Interviewer: The starting design is an 86-residue minibinder against a bacterial cAMP-binding domain of the kind found in CRP and in regulatory subunits of cAMP-dependent protein kinases.

The target is: MKDRLKEFLTKLDTFSYSEVNAIVDATSVKHFKKGTVLLKEGQICRSCYYVLDGCIRQYQLKNGTEKTTTFFTEGQAAVLYTSYMEGTPSEYYLSCVEDAVLTCGTYEEEQKLHDQFPKLKYLVNTLMTQDFIVLQKRLSSMINQTPEERYLNILNSQPELLQKVPLHHLAGYIGVTPESFSRIRKRLTDKLNIEAI

The starting design is: MRRFLRRLIRRARRLIRRAKANGKNGPEAIVEVLEEVLSDDGPPPPSFDPSDDLGAFFMVLEAFEAALENGGDLDALLEALDRLAR

Computed backbone of the complex, before any changes:
């Protein structure tokens, strides 16, 4: 489990070997099976989960139907910030779309870890800024983009979702049927192959 | 963080009132308010204790997300911001 965190920190080449080992020793890392529900609507989000491997889905139940609002992949934090920081009930579910390796930390544990390792705090702030930009773009796209444009956003910004996430969740995420999703993918794949020539 | 969060909420409330006065309401108006809230202040510069400031931005974004998911109008956004302000 902690080998994934060690690999992640080593790849960044900003930490010495001793710093990597110290951070890894101080950090809780867990494996979760596909389908594990990390957080239910109405529960307080007590942990921030950084994704070292796998994919987490954020969703709501509306009239008994799941509506996916976002996905989290490697290097992203799966957390409901208002619930996590204010101790209020979550309005969303978080679950594993595939097996996942996550760091796990309460707000207090994360603050202590950041106080102990300033370089880690800087990294986390950089990653949070990237996550903020992704979320902002997603919210802006909800009303201004066609399903094809939303598919292109996945391809350009989070292409790993196409490999990690079952087709029916992806289709629901961009607001189409699975059949329409397949047609969009085929159409755009044909365009990209032509342009690559 | 609470001071910065309150500033973001107050600004969002002013922008909502202007949008309503101009006859705007609905998901487009919500996104316009979001873009204006972010354009004047933007994300804060990174610092060694910026989790409070970034957290405030994320909590405000979550309120906008809730509004878009739960009615898609400026009254839904005001309700989400009111819950956040408590």
């Amino acid at each position: 489990m902690k080998d994934r965190l060690k690999e992640f920190l080593t790849k960044l080449d900003t930490f010495s070997y001793s710093e990597v080992n110290a951070i890894v020793d101080a950090t809780s890392v867990k494996h979760f099976k596909k389908g594990t529900v990390l957080l239910k609507e109405g529960q307080i989000c007590r942990s921030c989960y950084y994704v070292l491997d796998g994919c987490i889905r954020q969703y709501q139940l509306k009239n008994g139907t799941e509506k996916t609002t976002t996905f989290f992949t490697e290097g992203q934090a799966a957390v409901l910030y208002t619930s996590y920081m204010e101790g209020t009930p979550s309005e969303y579910y978080l679950s594993c779309v595939e097996d996942a390796v996550l760091t796990c930390g309460t707000y207090e544990e994360e603050q202590k870890l950041h106080d102990q390792f300033p370089k880690l705090k800087y990294l986390v702030n950089t990653l949070m800024t990237q996550d903020f930009i992704v979320l902002q773009k997603r919210l802006s796209s909800m009303i201004n983009q066609t399903p094809e444009e939303r598919y292109l956003n996945i391809l350009n910004s989070q292409p790993e979702l196409l490999q990690k996430v079952p087709l029916h969740h992806l289709a629901g995420y961009i607001g189409v049927t699975p059949e329409s999703f397949s047609r969009i993918r085929k159409r755009l794949t044909d365009k990209l192959n032509i342009e690559a020539i | 963080m609470r001071r910065f969060l309150r500033r973001l909420i107050r600004r969002a409330r002013r922008l909502i009132r202007r949008a309503k006065a101009n006859g705007k309401n609905g998901p487009e108006a919500i996104v316009e308010v979001l873009e204006e809230v972010l354009s004047d202040d933007g994300p804060p510069p990174p610092s060694f204790d910026p989790s409070d400031d970034l957290g405030a931005f994320f909590m405000v974004l979550e309120a906008f997300e809730a509004a878009l998911e739960n009615g898609g109008d400026l009254d839904a956004l005001l309700e989400a911001l009111d819950r956040l302000a408590r």

How does it sit?

Designer: Mainly on its third helix. Binder F58, M59 and L61 cover a largely hydrophobic target surface that includes Y81, M85, F132 and L135, while binder E62 hydrogen-bonds to target Y81 and T82. The second helix lies along the target from F132 to I143. All structures and outcomes here are computed from modelled interfaces, not measured.

Interviewer: Binder G55 only grazes target M85. How does G55K change affinity?

Designer: It is predicted to raise it, so this becomes the running best. The lysine packs against target Y81 and M85 and forms a salt bridge with E110. It probably fills space that glycine leaves empty.

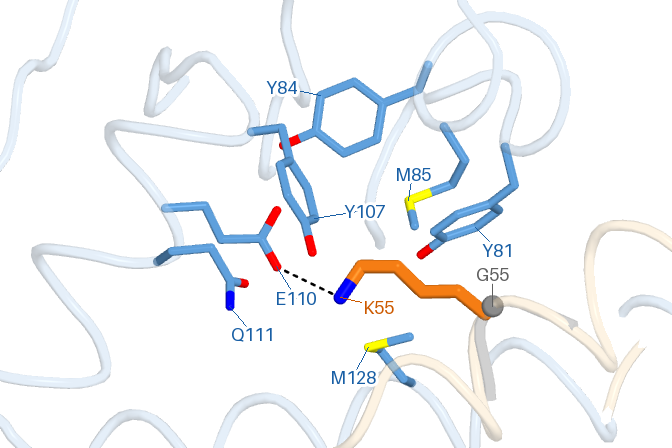
G55K beside target Y81, M85 and E110, with the old side chain gray, the new one orange and target residues blue. Throughout, dashed lines are the polar contacts of just the one model drawn; some don't hold up in repeat predictions, and the text doesn't count them.

Interviewer: Binder E28 rests on target I143, L38 on F132 and Q136, and E65 on L139 while pairing with R138. Is E28D with L38Q and E65K favourable?

Designer: No, the prediction is unfavourable, so we drop it. Binder Q38 and K65 gain hydrogen bonds to target Q136 and T69, but D28 hardly reaches I143 and the R138 salt bridge disappears. No single substitution can be blamed.

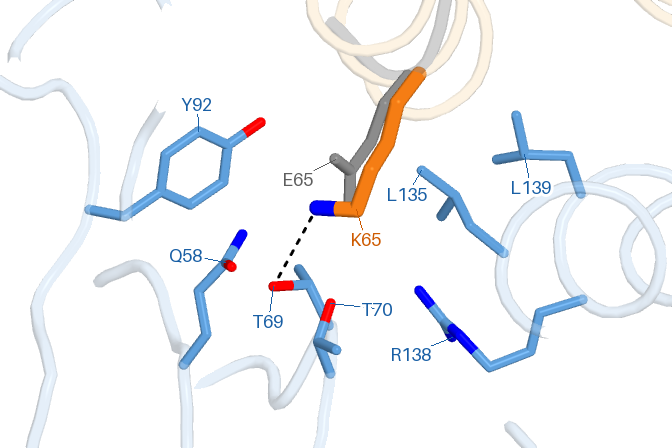
E65K near target T69, L135, R138 and L139.

Interviewer: Binder K55 holds its new contacts, L61 touches target F132 and L135, and L68 touches L139. Is K55V, L61F and L68A a downgrade?

Designer: No, the modelled result is a lateral move, and the running best stays. Valine still covers target Y81 and M85, F61 keeps L135, and A68 just brushes M142. Packing at 55 may matter more than the salt bridge, though the other substitutions could mask a loss.

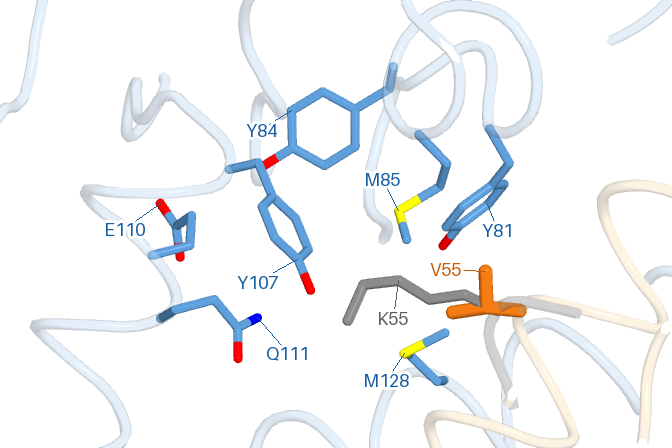
K55V near target Y81, M85 and E110.

Interviewer: Binder P27 meets target I143, P50 meets K121 and N125, L54 meets N125 and M128, and N70 hydrogen-bonds to K62. Is P27W, P50L, L54E and N70Y worth pursuing?

Designer: No, predicted binding is far worse, with no reliable placement on the target. A charge against target M128 could be costly, as could replacing the prolines, but that is conjecture.

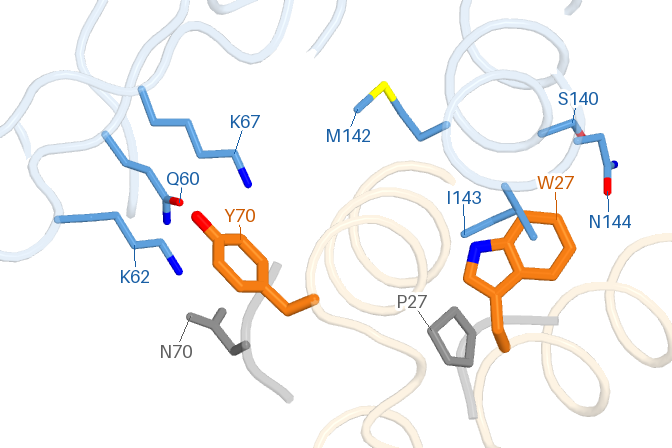
N70Y and P27W laid onto the earlier design's pose, near target Q60, K62 and I143.

Interviewer: Binder L38 lies on target F132 and Q136, S47 skims Y122, and E62 bonds to the Y81 and T82 backbone and to the T82 side chain. What do L38M, S47H and E62W do to affinity?

Designer: They are expected to lower it sharply, and the binding arrangement becomes uncertain. Tryptophan cannot reproduce glutamate's hydrogen bonds, which makes it a suspect.

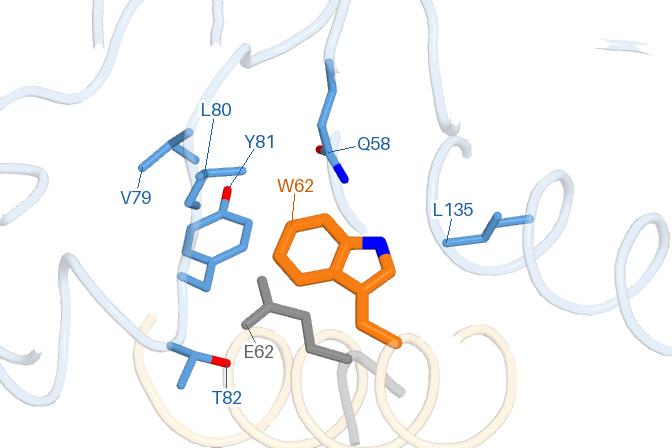
E62W near target L80, Y81 and T82.

Interviewer: Binder E65 pairs with target R138 and touches L139. Is E65Q alone favourable?

Designer: It is predicted to be neutral, and we keep glutamate. Glutamine retains the L139 contact without the salt bridge, so that charge pair seems dispensable.

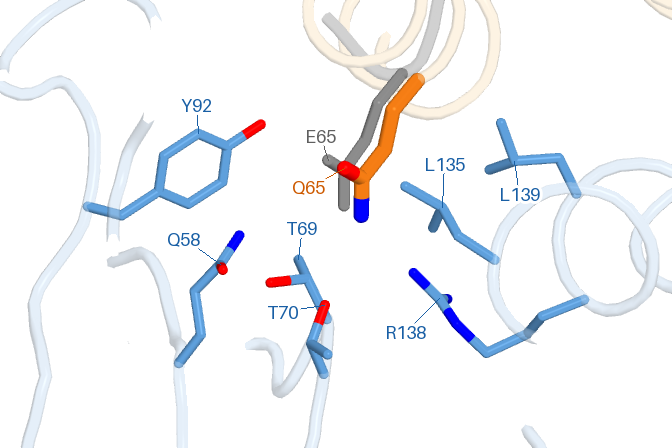
E65Q near target R138 and L139.

Interviewer: Binder F48 has no steady contact, S51 grazes target N125, and E69 pairs with K67 and bonds through its backbone to K62. Is F48I, S51T and E69F a downgrade?

Designer: No, it is a predicted upgrade, and all of these carry forward. Binder T51 hydrogen-bonds to target N125 and packs on M128, F69 covers T69 and M142, and I48 stays out of contact. Added packing at both ends of the helix may explain the gain.

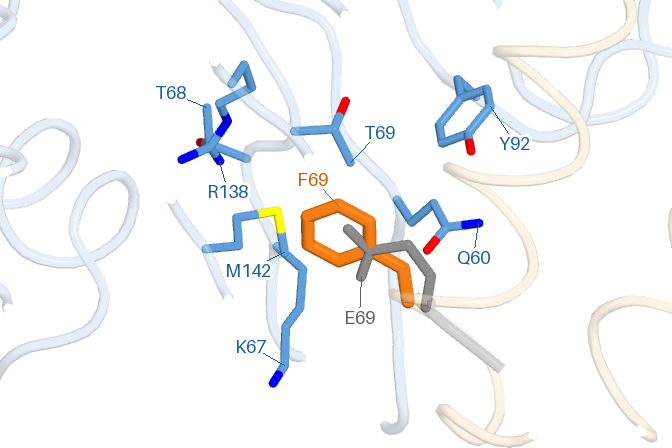
E69F near target K67, T69 and M142.

Interviewer: Binder P43 is in a loop with no lasting target contact. Is P43V worth pursuing?

Designer: Not for binding, which is computed to be about the same. Valine makes no steady contact either, and proline stays.

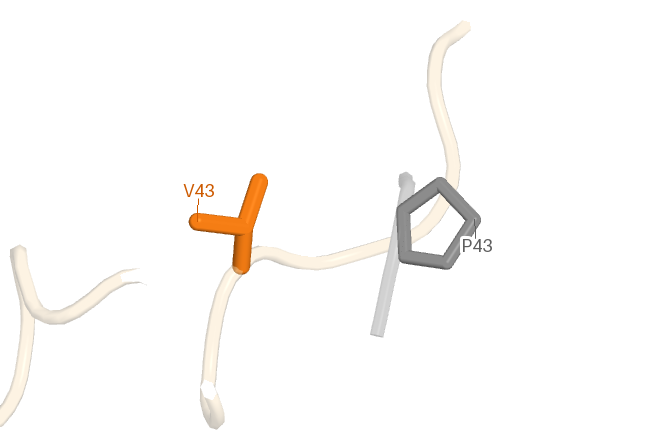
P43V with the old binder laid onto the new pose and no target residue close enough to draw.

Interviewer: Binder E62 packs on target L80 and Y81 besides bonding to Y81 and T82. How does E62Q affect affinity?

Designer: It lowers predicted affinity. Glutamine keeps Y81 but loses L80 and the bonds to T82. Both oxygens of a carboxylate accept hydrogen bonds, and this site probably needs that more than an amide of similar size.

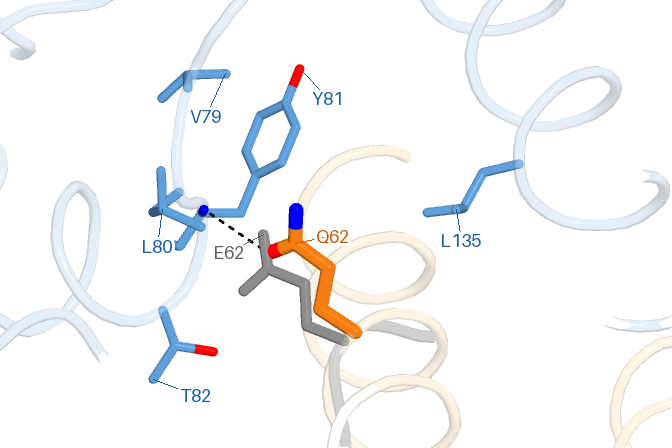
E62Q near target L80, Y81 and T82.

Interviewer: Binder R2 pairs with target E86, L34 touches L139, E35 skims S140 and N144, and E62 holds Y81 and T82. Is R2K, L34P, E35D and E62A favourable?

Designer: No, it is modelled as strongly unfavourable, without a dependable complex. Alanine removes the carboxylate and proline may disrupt the second helix; either could be responsible.

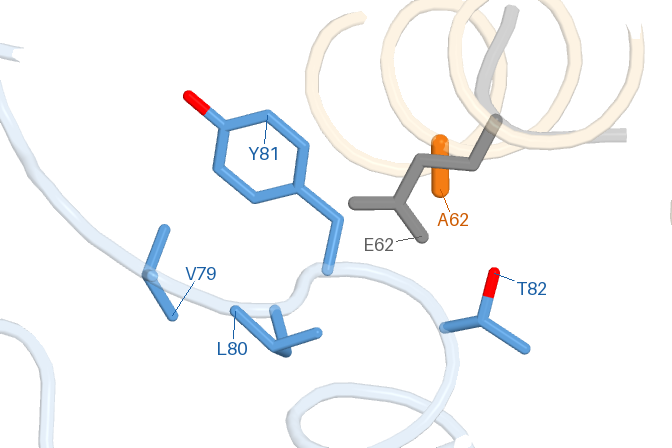
E62A near target L80, Y81 and T82.

Interviewer: Binder M59 spans target Y81, T82, M85 and E86, while L61 touches F132, L135 and L139. Binder E65 now bonds to target Q58 and touches L139, and F69 covers T69 and M142. Is M59L, L61R, E65A and F69W a downgrade?

Designer: Yes, a large predicted one, with no trustworthy pose. Arginine on that hydrophobic patch is one plausible cause.

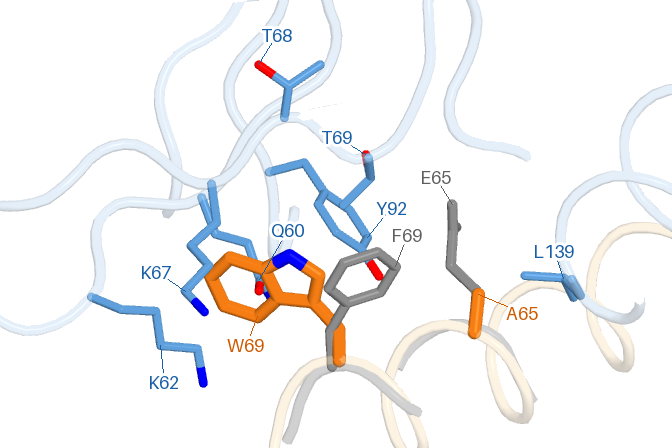
F69W and E65A laid onto the earlier design's pose, near target K67, T69 and L139.

Interviewer: Binder K55 lies against target Y81, M85 and M128 and pairs with E110. Is K55R worth pursuing?

Designer: Expected binding is essentially unchanged, so lysine remains. Arginine keeps Y81, M85 and E110, trades M128 for Y107 and bonds to Q111. Covering Y81 and M85, as lysine and valine also do, seems to be what counts.

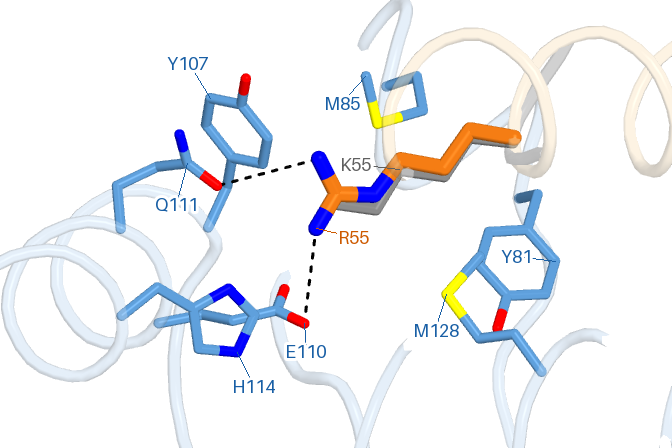
K55R near target Y81, M85, Y107, E110 and Q111.

Interviewer: Binder L38 contacts target F132 and Q136, E62 contacts L80, Y81 and T82, and E65 contacts Q58 and L139. How do L38I, E62L and E65R change affinity?

Designer: Predicted affinity falls steeply, and no clear docking emerges. Leucine's side chain cannot hydrogen-bond, which fits the other losses at 62, although it isn't isolated here.

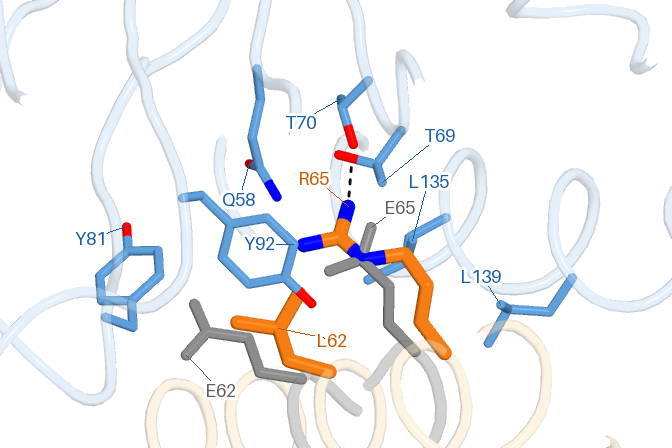
E65R and E62L near target Q58, Y81 and L139.

Interviewer: Binder F57 packs on target F132. Binder E35 only skims target S140 and N144, D52 skims M85 and Y107, and A66 skims E91 and Y92. Is E35I, D52E, F57H and A66F favourable?

Designer: Yes, the prediction is favourable, making this the running best. Binder E52 packs on target Y107 and bonds to it and Q111, despite the like charge of E110 nearby. Binder F66 reaches target E91, H57 keeps F132, and I35 grazes S140. Longer reach at 52 and 66 may help, but the credit belongs to the set.

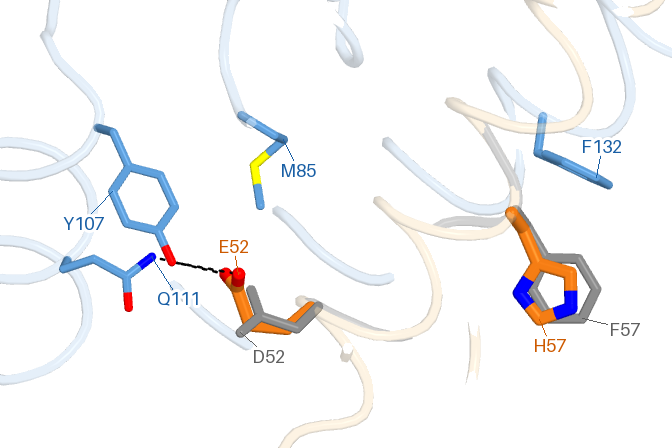
D52E and F57H near target Y107, Q111 and F132.

Interviewer: Binder R2 pairs with target E86, and M59 spans Y81, T82, M85 and E86. Binder E65 bonds to target Q58 and T70 and touches Y92 and L139, while F69 covers K67, T69 and M142. Is R2Q, M59F, E65G and F69M a downgrade?

Designer: Yes, it is computed to be far worse, and its position on the target is unresolved. Glycine may loosen the helix, or phenylalanine may fit poorly at 59.

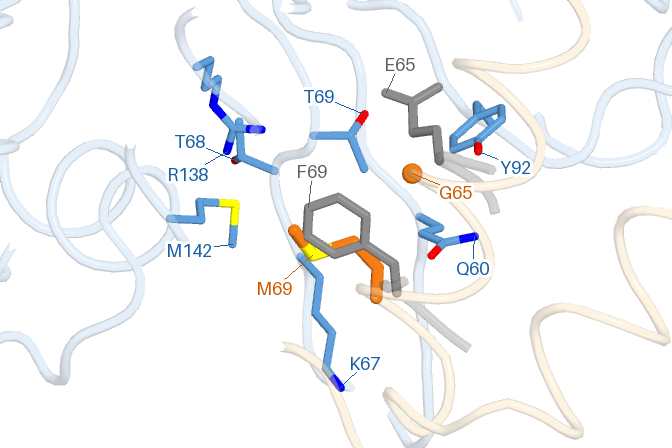
F69M and E65G near target K67, T69, Y92 and M142.

Interviewer: With binder E65 now bonded to target Q58 and T70, is E65Q worth pursuing?

Designer: Not for predicted binding, which stays level, so glutamate remains. Glutamine loses target Y92 but keeps both bonds and L139, suggesting that an amide serves as well here.

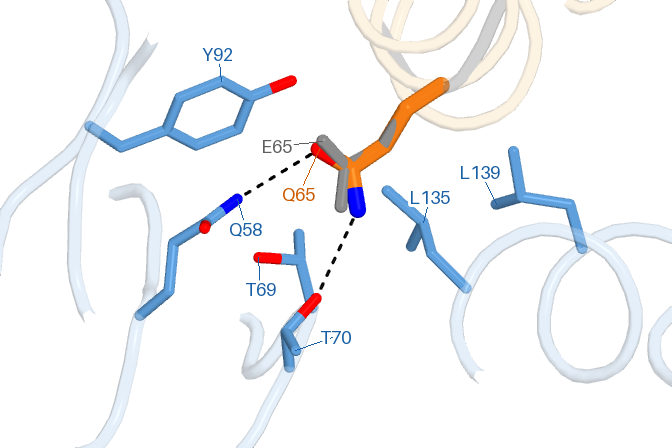
E65Q near target Q58, T70, Y92 and L139.

Interviewer: Binder P27 rests on target I143, M59 on Y81, T82, M85 and E86, and L68 on L139. What do P27S, M59L and L68Q do to affinity?

Designer: They are predicted to lower it greatly. Serine hardly reaches target I143, leucine loses M85 and E86, and glutamine shifts from L139 to M142. Binder E52 also leaves target Y107. Thinner packing across the interface is the likely reason.

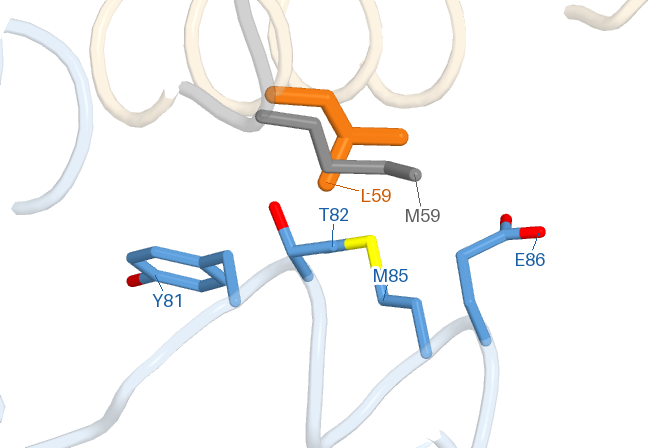
M59L near target Y81, T82, M85 and E86.

Interviewer: Which design comes out best overall?

Designer: The one carrying E35I, F48I, S51T, D52E, G55K, F57H, A66F and E69F. It has a confidently modelled interface and is predicted to bind far better than the start.

Its sequence is: MRRFLRRLIRRARRLIRRAKANGKNGPEAIVEVLIEVLSDDGPPPPSIDPTEDLKAHFMVLEAFEFALFNGGDLDALLEALDRLAR

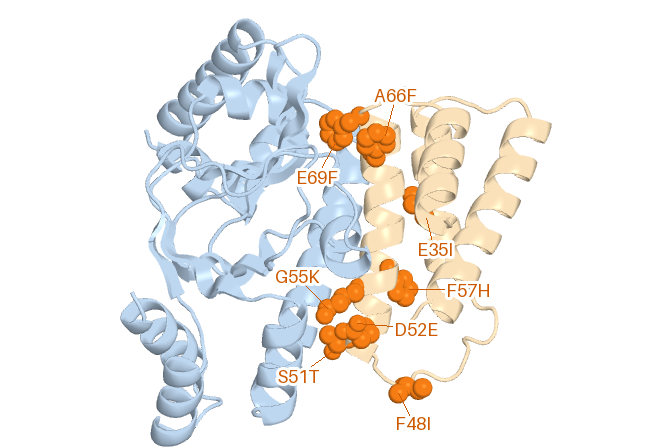
The final complex, with the target pale blue, the binder pale orange and side chains that differ from the start as orange spheres.

Interviewer: What does this target want from a binder?

Designer: The predictions favour glutamate at binder 62, facing target Y81 and T82, and a side chain at 55 that covers Y81 and M85. Binder 65 accepts glutamate or glutamine. The best design keeps hydrophobic L54, F58, M59 and L61 in the centre, with P27, V31, L34 and L38 alongside. Threonine at 51, glutamate at 52 and phenylalanine at 66 and 69 add contacts, though each is supported only in combination.

The predictions argue most clearly against replacing binder E62, even with glutamine. More tentatively, they disfavour replacing M59, putting charges at 54 or 61, and introducing proline or glycine within the contacting helices.